# Antibody Fv variants against a DUF7723 domain-containing protein

The target was a DUF7723 domain-containing protein from Eubacteriales: MKLQDKKKIADEADMIINGYAFTKKEDKVFVVHLESFHHVAVIFHDNIIETNMDEIECQIVLDYYHKNKEFLEKNYAEVL

The starting Fv, numbered sequentially along each chain, was: VH: EVTLKESGPALVKPTQTLTLTCTFSGFSLSTLGMGVGWIRQPPGKALEWLANIYYNDDKFYNPSLKNRLTISKDTSKNQVVLTMTNMDPVDTATYYCARKTFDGFDVWGQGTMVTVSS VL: DIQMTQSPSSLSASVGDRVTITCLASEDIILILAWYQQKPGKAPKLLIYAADSLQSGVPSRFSGSGSGTDYTLTISSLQPEDFATYYCQQDFLGPLTFGGGTKVEIK

Here is the predicted structure of the unmutated complex.
């Protein structure tokens, strides 16, 4: 992944938590680890459905997601 | 070695329901991030995605066929089943199942030809 | 729904030629694009994932590039075994969609 693509992902993210960029599109949330650039996950209905992360990293990402998911909700985003 | 194999009828009459089974080995559909999908290809035409099912039982359907498709899994048997209702001659195609990961459809079955004819 | 437009629909080339196949998405798919090779009577085979990542066991003459809506598959020096149909596929938003295919034939 090129540096310019990583910057675009970071700039378009809905939230960034401890180096993980979370971007909601439709009913999915795309998660990219900005430092590694190879660690990605797709969240659907509050669970990871696709990823190349290991189980420990998945749990960390899900913890960040659940603690902060109000920033990704349509109504919350519209109020901000 | 990861393998998938499609099984089901080679000939279906119009209006009948098609049931296809994907039997796989070398991976488990209980593994986080793992899925299986169905793709079809009419003779001489492009690939068309039908449905995916994931380890956690999340399901995705091609919306142009949504009312006709049902996908299910039996993780203990290493099987995924696709049901397609109200078959028509335009549904004549080779049907593939394939393992779905973040990387895409990385391993495919050999495909099974289904002909819909009176 | 994201439409994938593949061009050309077919091409003729000689062994040793550099071949470029283009895939246009109707909207930004942020590199979530795969390329498949299919030979007659065979299932498709994954070549490239994440736009530019080479699948294990795929020869290095294959490469992918692009960003946003514009993606390309390049074969740097066409070999006899590369005559096949190639498909792009996006998995970013909405239903998963394939391009219409590009048939690469011997000249």
């Amino acid at each position: 992944m090129k540096l310019q693509d990583k910057k675009k992902i970071a700039d378009e993210a809905d939230m960034i938590i401890n180096g993980y960029a979370f971007t909601k599109k439709e009913d999915k949330v795309f998660v990219v680890h900005l430092e590694s650039f190879h660690h990605v996950a797709v969240i659907f209905h509050d669970n990871i459905i696709e990823t190349n992360m290991d189980e420990i990293e998945c749990q960390i990402v899900l913890d960040y997601y659940h603690k902060n998911k109000e920033f990704l909700e349509k109504n919350y985003a519209e109020v901000l | 070695e990861v393998t998938l194999k499609e099984s089901g009828p080679a000939l279906v009459k119009p209006t009948q329901t098609l049931t296809l089974t994907c039997t796989f080995s070398g991976f488990s559909l209980s593994t986080l991030g793992m899925g299986v999908g169905w793709i079809r290809q009419p003779p001489g035409k492009a690939l068309e995605w039908l449905a995916n099912i994931y380890y956690n039982d999340d399901k995705f359907y091609n919306p142009s066929l949504k009312n006709r498709l049902t996908i299910s899994k039996d993780t203990s048997k290493n099987q995924v089943v696709l049901t397609m209702t109200n078959m028509d001659p335009v549904d004549t195609a080779t049907y593939y199942c394939a393992r779905k990961t973040f990387d895409g459809f990385d391993v495919w079955g050999q495909g099974t030809m289904v002909t819909v004819s009176s | 729904d994201i439409q994938m437009t593949q061009s050309p629909s077919s091409l003729s080339a000689s062994v040793g030629d550099r071949v470029t196949i283009t895939c246009l998405a109707s909207e930004d798919i942020i590199l979530i694009l795969a390329w498949y090779q299919q030979k007659p009577g065979k299932a498709p085979k994954l070549l490239i994932y994440a736009a530019d990542s080479l699948q294990s066991g795929v020869p290095s003459r294959f490469s992918g590039s692009g960003s946003g809506t514009d993606y390309t598959l390049t074969i740097s020096s066409l070999q006899p075994e590369d005559f096949a149909t190639y498909y792009c596929q996006q998995d970013f938003l909405g239903p998963l969609t394939f391009g219409g295919g590009t048939k690469v034939e011997i000249k």

All structures and effects on binding described here came from computation, not from experiment.

1. Heavy F102→H ranked worse than the starting Fv, which served as the template, the best design so far. In CDR-H3, the phenylalanine had rested against the target's strand residues V40 and V42, whereas the histidine variant could not be placed reliably. Histidine is smaller and more polar, so it was probably a poorer partner for the valines. The swap was dropped.

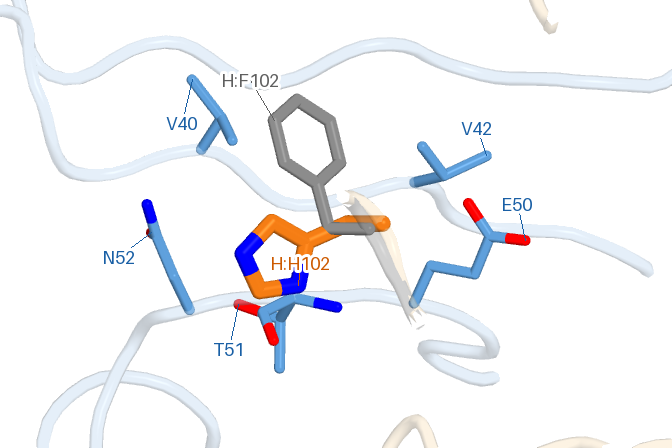
Heavy F102→H laid onto the template's pose near target V40, V42, E50, T51 and N52, with the old side chain in gray, the new one in orange and target residues in blue. In every panel, a dashed line is a polar contact in that particular model; a bond that most other predictions lack is treated as absent in the text.

2. Heavy D58→I scored about level with the template and was not kept. The aspartate in CDR-H2 lay against target F44 and I49, and isoleucine met the same residues. A nonpolar side chain might seem the better match for such neighbours, but trading the charge for hydrocarbon brought no predicted benefit.

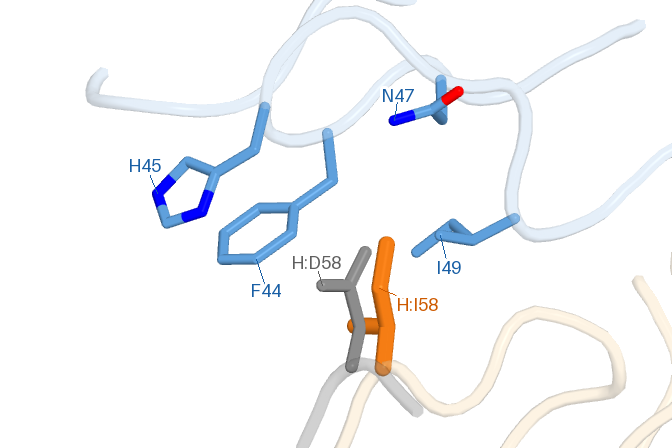
Heavy D58→I beside target F44, H45, N47 and I49.

3. With light L31→K, computed binding went down sharply. The CDR-L1 leucine had leaned on D5 in a target helix. Lysine could in principle pair with that aspartate, but the variant yielded no trustworthy pose, so the contacts left the loss unexplained. The template kept its leucine.

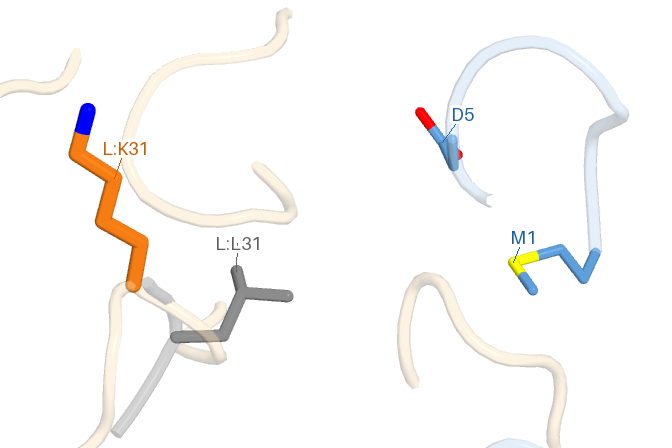
Light L31→K with target M1 and D5.

4. Heavy Y54→D scored far below the template and was discarded. This CDR-H2 tyrosine had packed against target I49 and E50 and formed a hydrogen bond to E50. With aspartate, the complex could not be modelled with confidence. The swap removed the ring and its hydroxyl, and probably also brought a negative charge close to the target's glutamate.

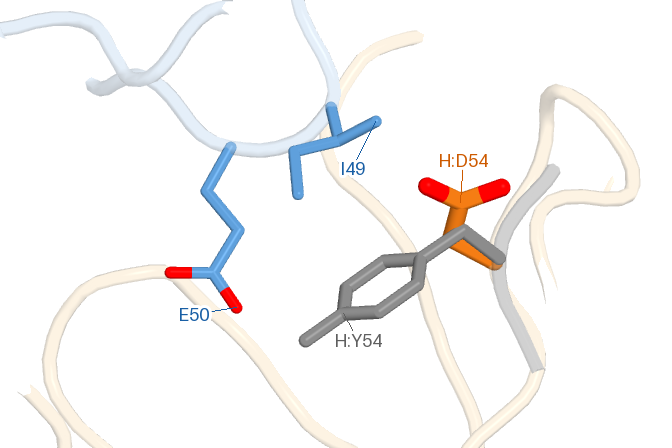
Heavy Y54→D superimposed on the template's pose, with target I49 and E50.

5. Heavy Y54→R also ranked far worse, leaving the template unchanged. Arginine offered a charge complementary to target E50, yet no dependable arrangement emerged to replace the tyrosine's packing and hydrogen bond. Since both charges fared badly, the loss of the tyrosine itself seemed a better explanation than repulsion alone.

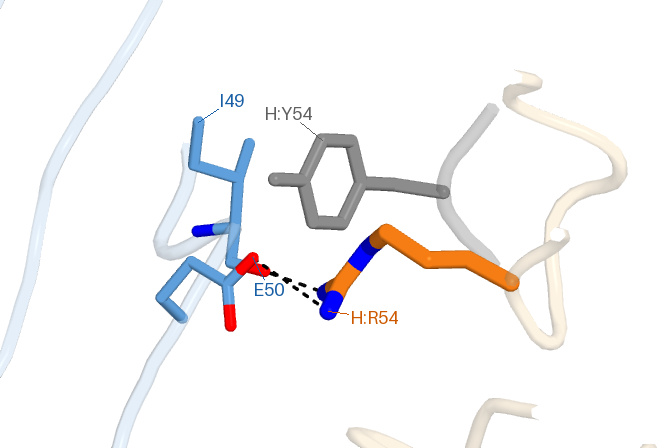
Heavy Y54→R next to target I49 and E50.

6. Heavy F102→I sent computed binding up by a large margin. Where phenylalanine had touched target V40 and V42, isoleucine kept V40, gave up V42 and met E50, T51 and N52. Its compact, branched side chain probably fitted this end of the target strand better than a flat ring, while keeping the nonpolar character that histidine lacked. This variant became the template.

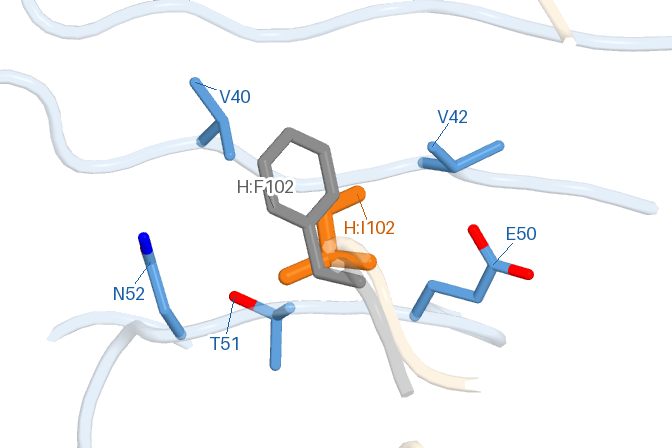
Heavy F102→I among target V40, V42, E50, T51 and N52.

7. Heavy D58→V made no appreciable difference to the ranking, and aspartate stayed. Valine sat against target F44 and I49 just as aspartate did. Together with the earlier isoleucine swap at this position, the result suggested that this contact neither depended on the charge nor profited from a more hydrophobic side chain.

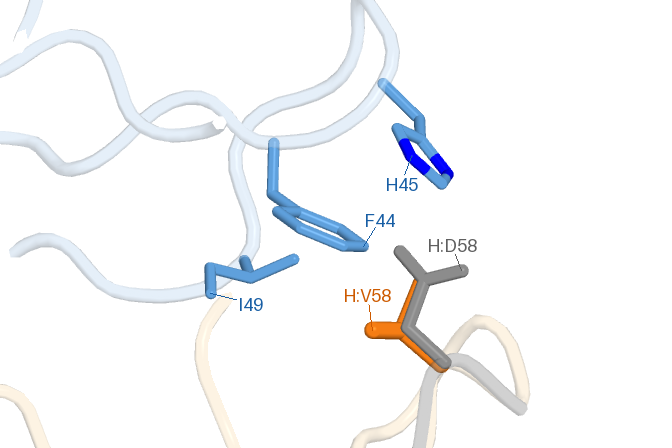
Heavy D58→V alongside target F44, H45 and I49.

8. Heavy I102→F / light L31→Y scored below the template. The restored phenylalanine packed only against target T51, where isoleucine had also reached V40, E50 and N52. On the light chain, leucine had contacted target M1 and D5 in this template; tyrosine lost M1 but stayed against D5 and hydrogen-bonded to it. Variant 6 made the return to phenylalanine the likely cause of the decline, although the tyrosine was never tested alone. Neither swap was carried forward.

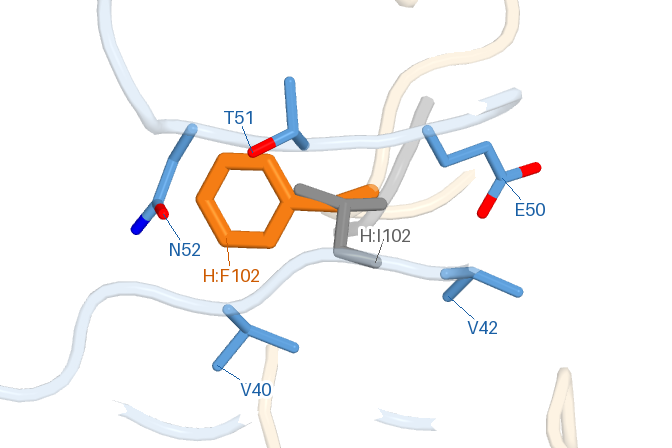
The heavy I102→F swap, with target V40, V42, E50, T51 and N52.

9. For heavy Y54→R / heavy N56→Q, computed binding went down steeply, and the pair was set aside. The tyrosine had engaged target I49 and E50, while the nearby CDR-H2 asparagine only grazed target N47 and I49. The variant's placement was too uncertain to assign new contacts. The arginine swap had already caused a large drop by itself, so little could be inferred about glutamine.

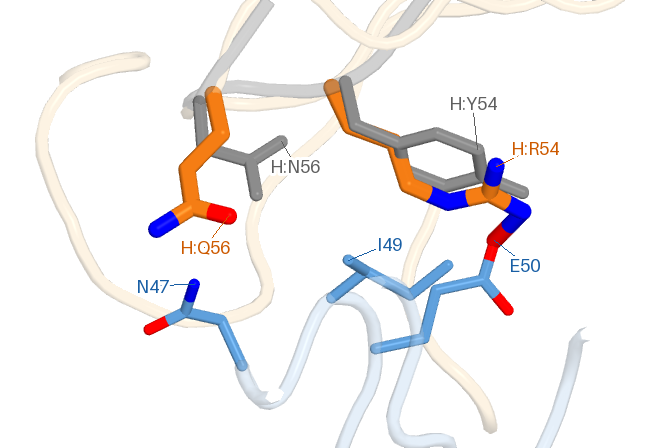
Heavy Y54→R / heavy N56→Q near target N47, I49 and E50.

10. Heavy Y54→S ranked worse and was not retained. Serine just brushed target I49, and the tyrosine's packing and hydrogen bond to target E50 were gone. Elsewhere, heavy K100 gained packing against E50 and light L31 lost its packing against target D5. Serine also carries a hydroxyl, but it was presumably too short to reach the glutamate or to cover the surface under the ring.

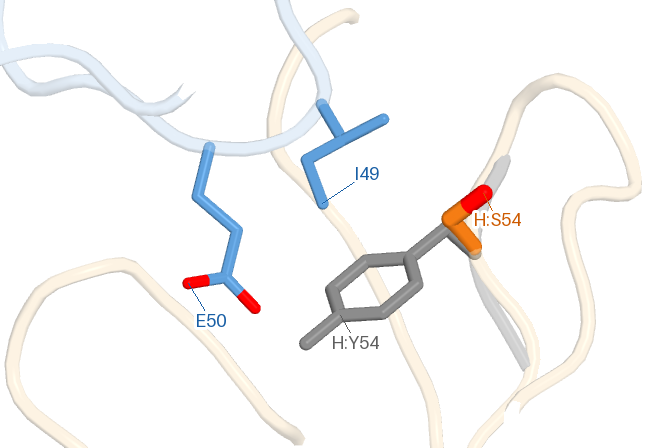
Heavy Y54→S with target I49 and E50.

11. Heavy G33→A / heavy N56→D scored far below the template, which stayed as it was. Both original residues made only glancing contact, the CDR-H1 glycine with target I49, E50 and T51, and the asparagine with target N47 and I49. No reliable pose was found for the variant. Alanine may have crowded a tight spot or disturbed the loop, or aspartate may have added an unfavorable charge, but the two effects could not be separated.

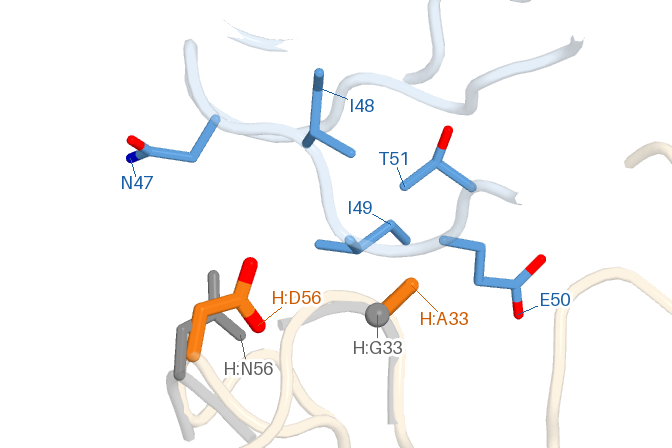
Heavy G33→A / heavy N56→D overlaid on the template's pose, with target N47, I48, I49, E50 and T51.

12. Light F92→G left computed binding essentially unchanged. The CDR-L3 ring had lain against target K25 and F30, which glycine hardly reached. Meanwhile, light I30 picked up contacts with target T23, K25 and F30, and light L31 no longer packed against target D5. The neighbouring loop may thus have compensated for the missing ring. The template kept phenylalanine.

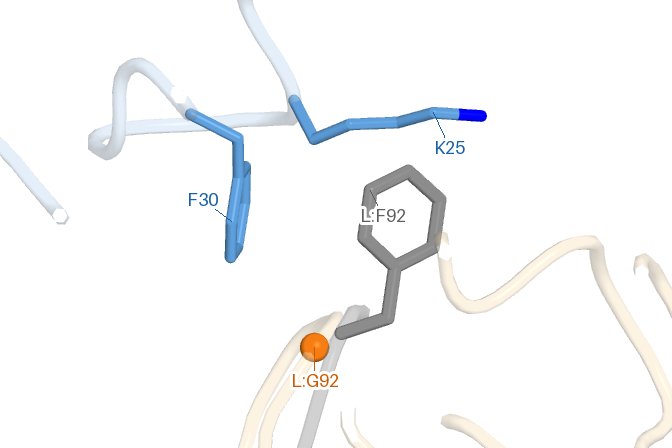
Light F92→G beside target K25 and F30.

13. Light L31→F ranked on a par with the template and was not adopted. Leucine had touched target M1 and D5, while phenylalanine rested on D5 alone. The position appeared to accept a larger nonpolar residue much more readily than it had accepted lysine, though without any gain.

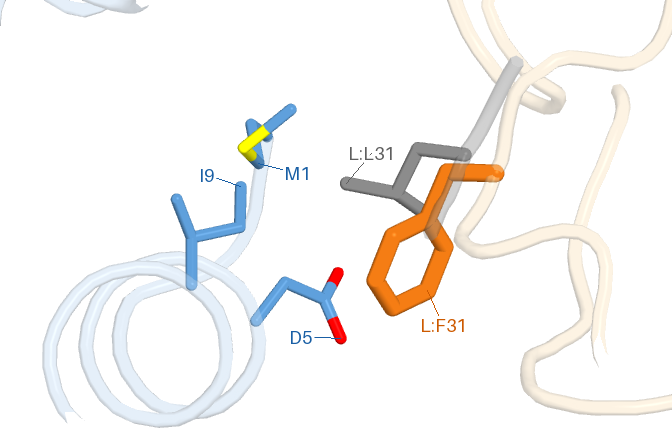
Light L31→F near target M1, D5 and I9.

14. Light G94→T scored above the template and took its place. The CDR-L3 glycine had formed a backbone hydrogen bond to E26 in a target loop, whereas threonine only skimmed target E26 and K28. These contacts did not explain the improvement. One possibility is that threonine, which allows fewer backbone conformations than glycine, steadied the binder's loop.

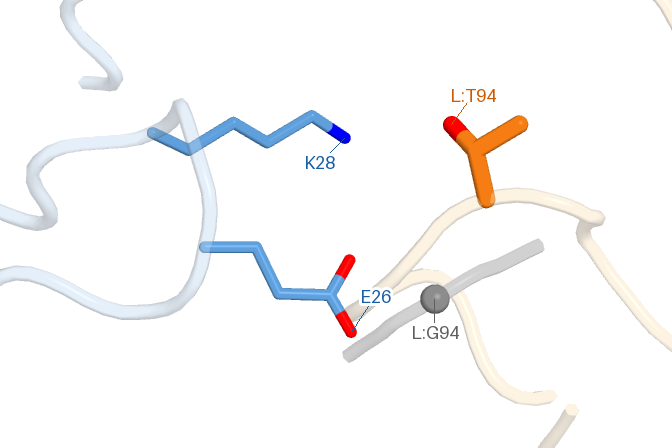
Light G94→T with target E26 and K28.

15. Light L31→F, repeated on the template carrying light T94, again scored about the same. This time the ring preserved leucine's contacts with target M1 and D5 and extended to I9 in the helix. Touching more of the target did not translate into stronger predicted binding, and leucine remained.

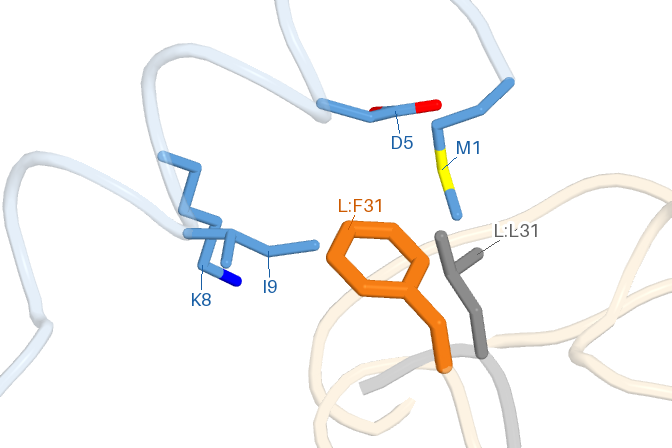
Light L31→F alongside target M1, D5, K8 and I9.

16. Heavy Y54→R ranked far worse on this template too, and was dropped. Tyrosine still supplied its packing against target I49 and E50 and its hydrogen bond to E50, and the arginine variant once more lacked a credible pose. The swaps accepted in the two CDR3 loops had apparently not reduced the dependence on this residue.

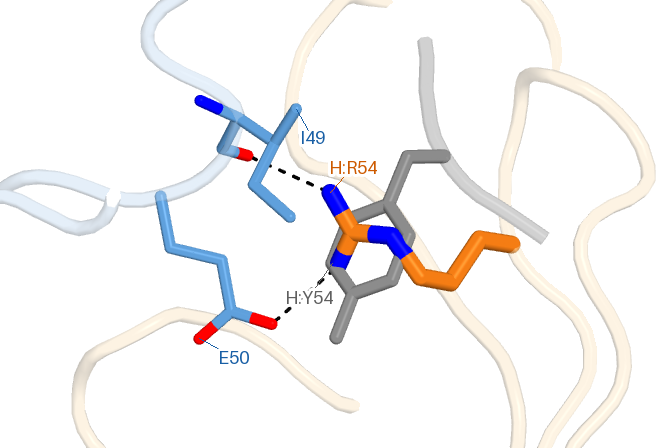
Heavy Y54→R shown with target I49 and E50.

17. With heavy F60→I / light I32→R, computed binding went up. In CDR-H2, phenylalanine had spanned target K28, F44 and I49, and the smaller isoleucine retained only F44. In CDR-L1, arginine preserved the old packing against target F30 and added a salt bridge to target E50. Heavy K100 also gained packing against E50, and light F92 gained a backbone hydrogen bond to target K28. Arginine's long stem and charged tip plausibly suited a site with both an aromatic ring and an acid, but neither swap was tested alone, so the gain belonged to the pair. Both were kept.

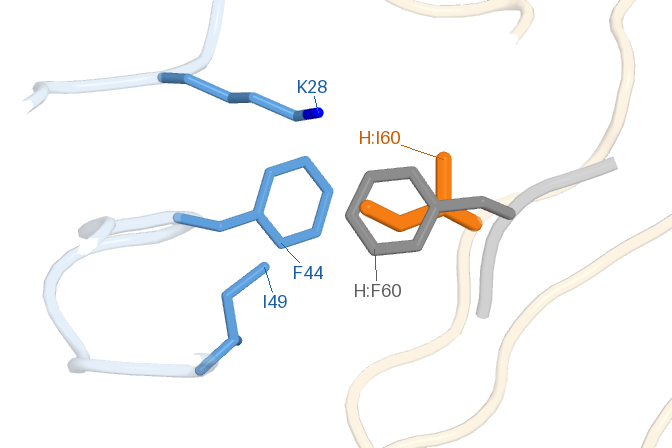
The heavy F60→I swap, with target K28, F44 and I49.

Variant 17 was the best design overall, carrying heavy F60→I / heavy F102→I / light I32→R / light G94→T. It ranked far better than the starting Fv, and its interface was predicted with confidence. Its sequence was: VH: EVTLKESGPALVKPTQTLTLTCTFSGFSLSTLGMGVGWIRQPPGKALEWLANIYYNDDKIYNPSLKNRLTISKDTSKNQVVLTMTNMDPVDTATYYCARKTIDGFDVWGQGTMVTVSS VL: DIQMTQSPSSLSASVGDRVTITCLASEDIILRLAWYQQKPGKAPKLLIYAADSLQSGVPSRFSGSGSGTDYTLTISSLQPEDFATYYCQQDFLTPLTFGGGTKVEIK

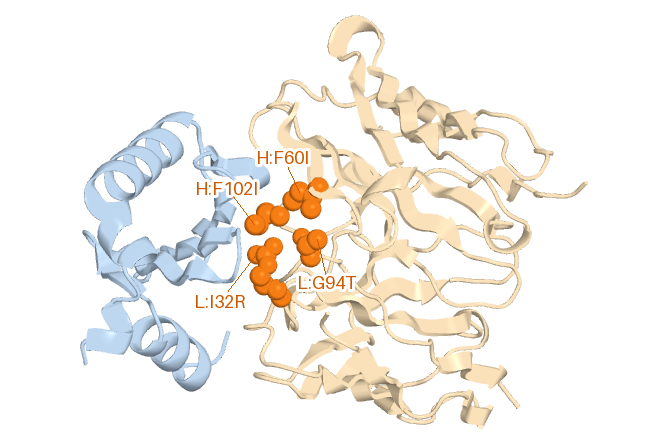
The whole final complex, with the target in pale blue, the binder in pale orange and the side chains that differ from the start as orange spheres.

The predictions favored a binder centred on the target strand from I48 to T51, and especially on E50. That glutamate received a hydrogen bond from heavy Y54 and salt bridges from heavy K100 and light R32. The clearest preferences were for tyrosine at heavy 54, which also covered target I49, and for branched, nonpolar isoleucine at heavy 102, against target V40, E50 and T51. Threonine was favored over glycine at light 94, and arginine at light 32 was favored in combination with isoleucine at heavy 60.

Other positions allowed more choice: heavy 58 accepted aspartate, isoleucine or valine, light 31 accepted leucine or phenylalanine, and light 92 tolerated glycine. Several modelled contacts were never varied, so their importance remained open. Besides heavy K100, these included heavy L32 against target T51, E55 and C58, the hydrogen bond from heavy Y55 to the backbone of target I48, the salt bridge from light D28 to target K8, and light L93 against target K25 and E26.

The predictions disfavored charged or small residues at heavy 54, histidine or phenylalanine at heavy 102, lysine at light 31, and heavy G33→A / heavy N56→D together. Placing a positive residue near a target acid was not enough by itself: in the one improved variant that added such a charge, the new side chain also kept the packing of the residue it replaced.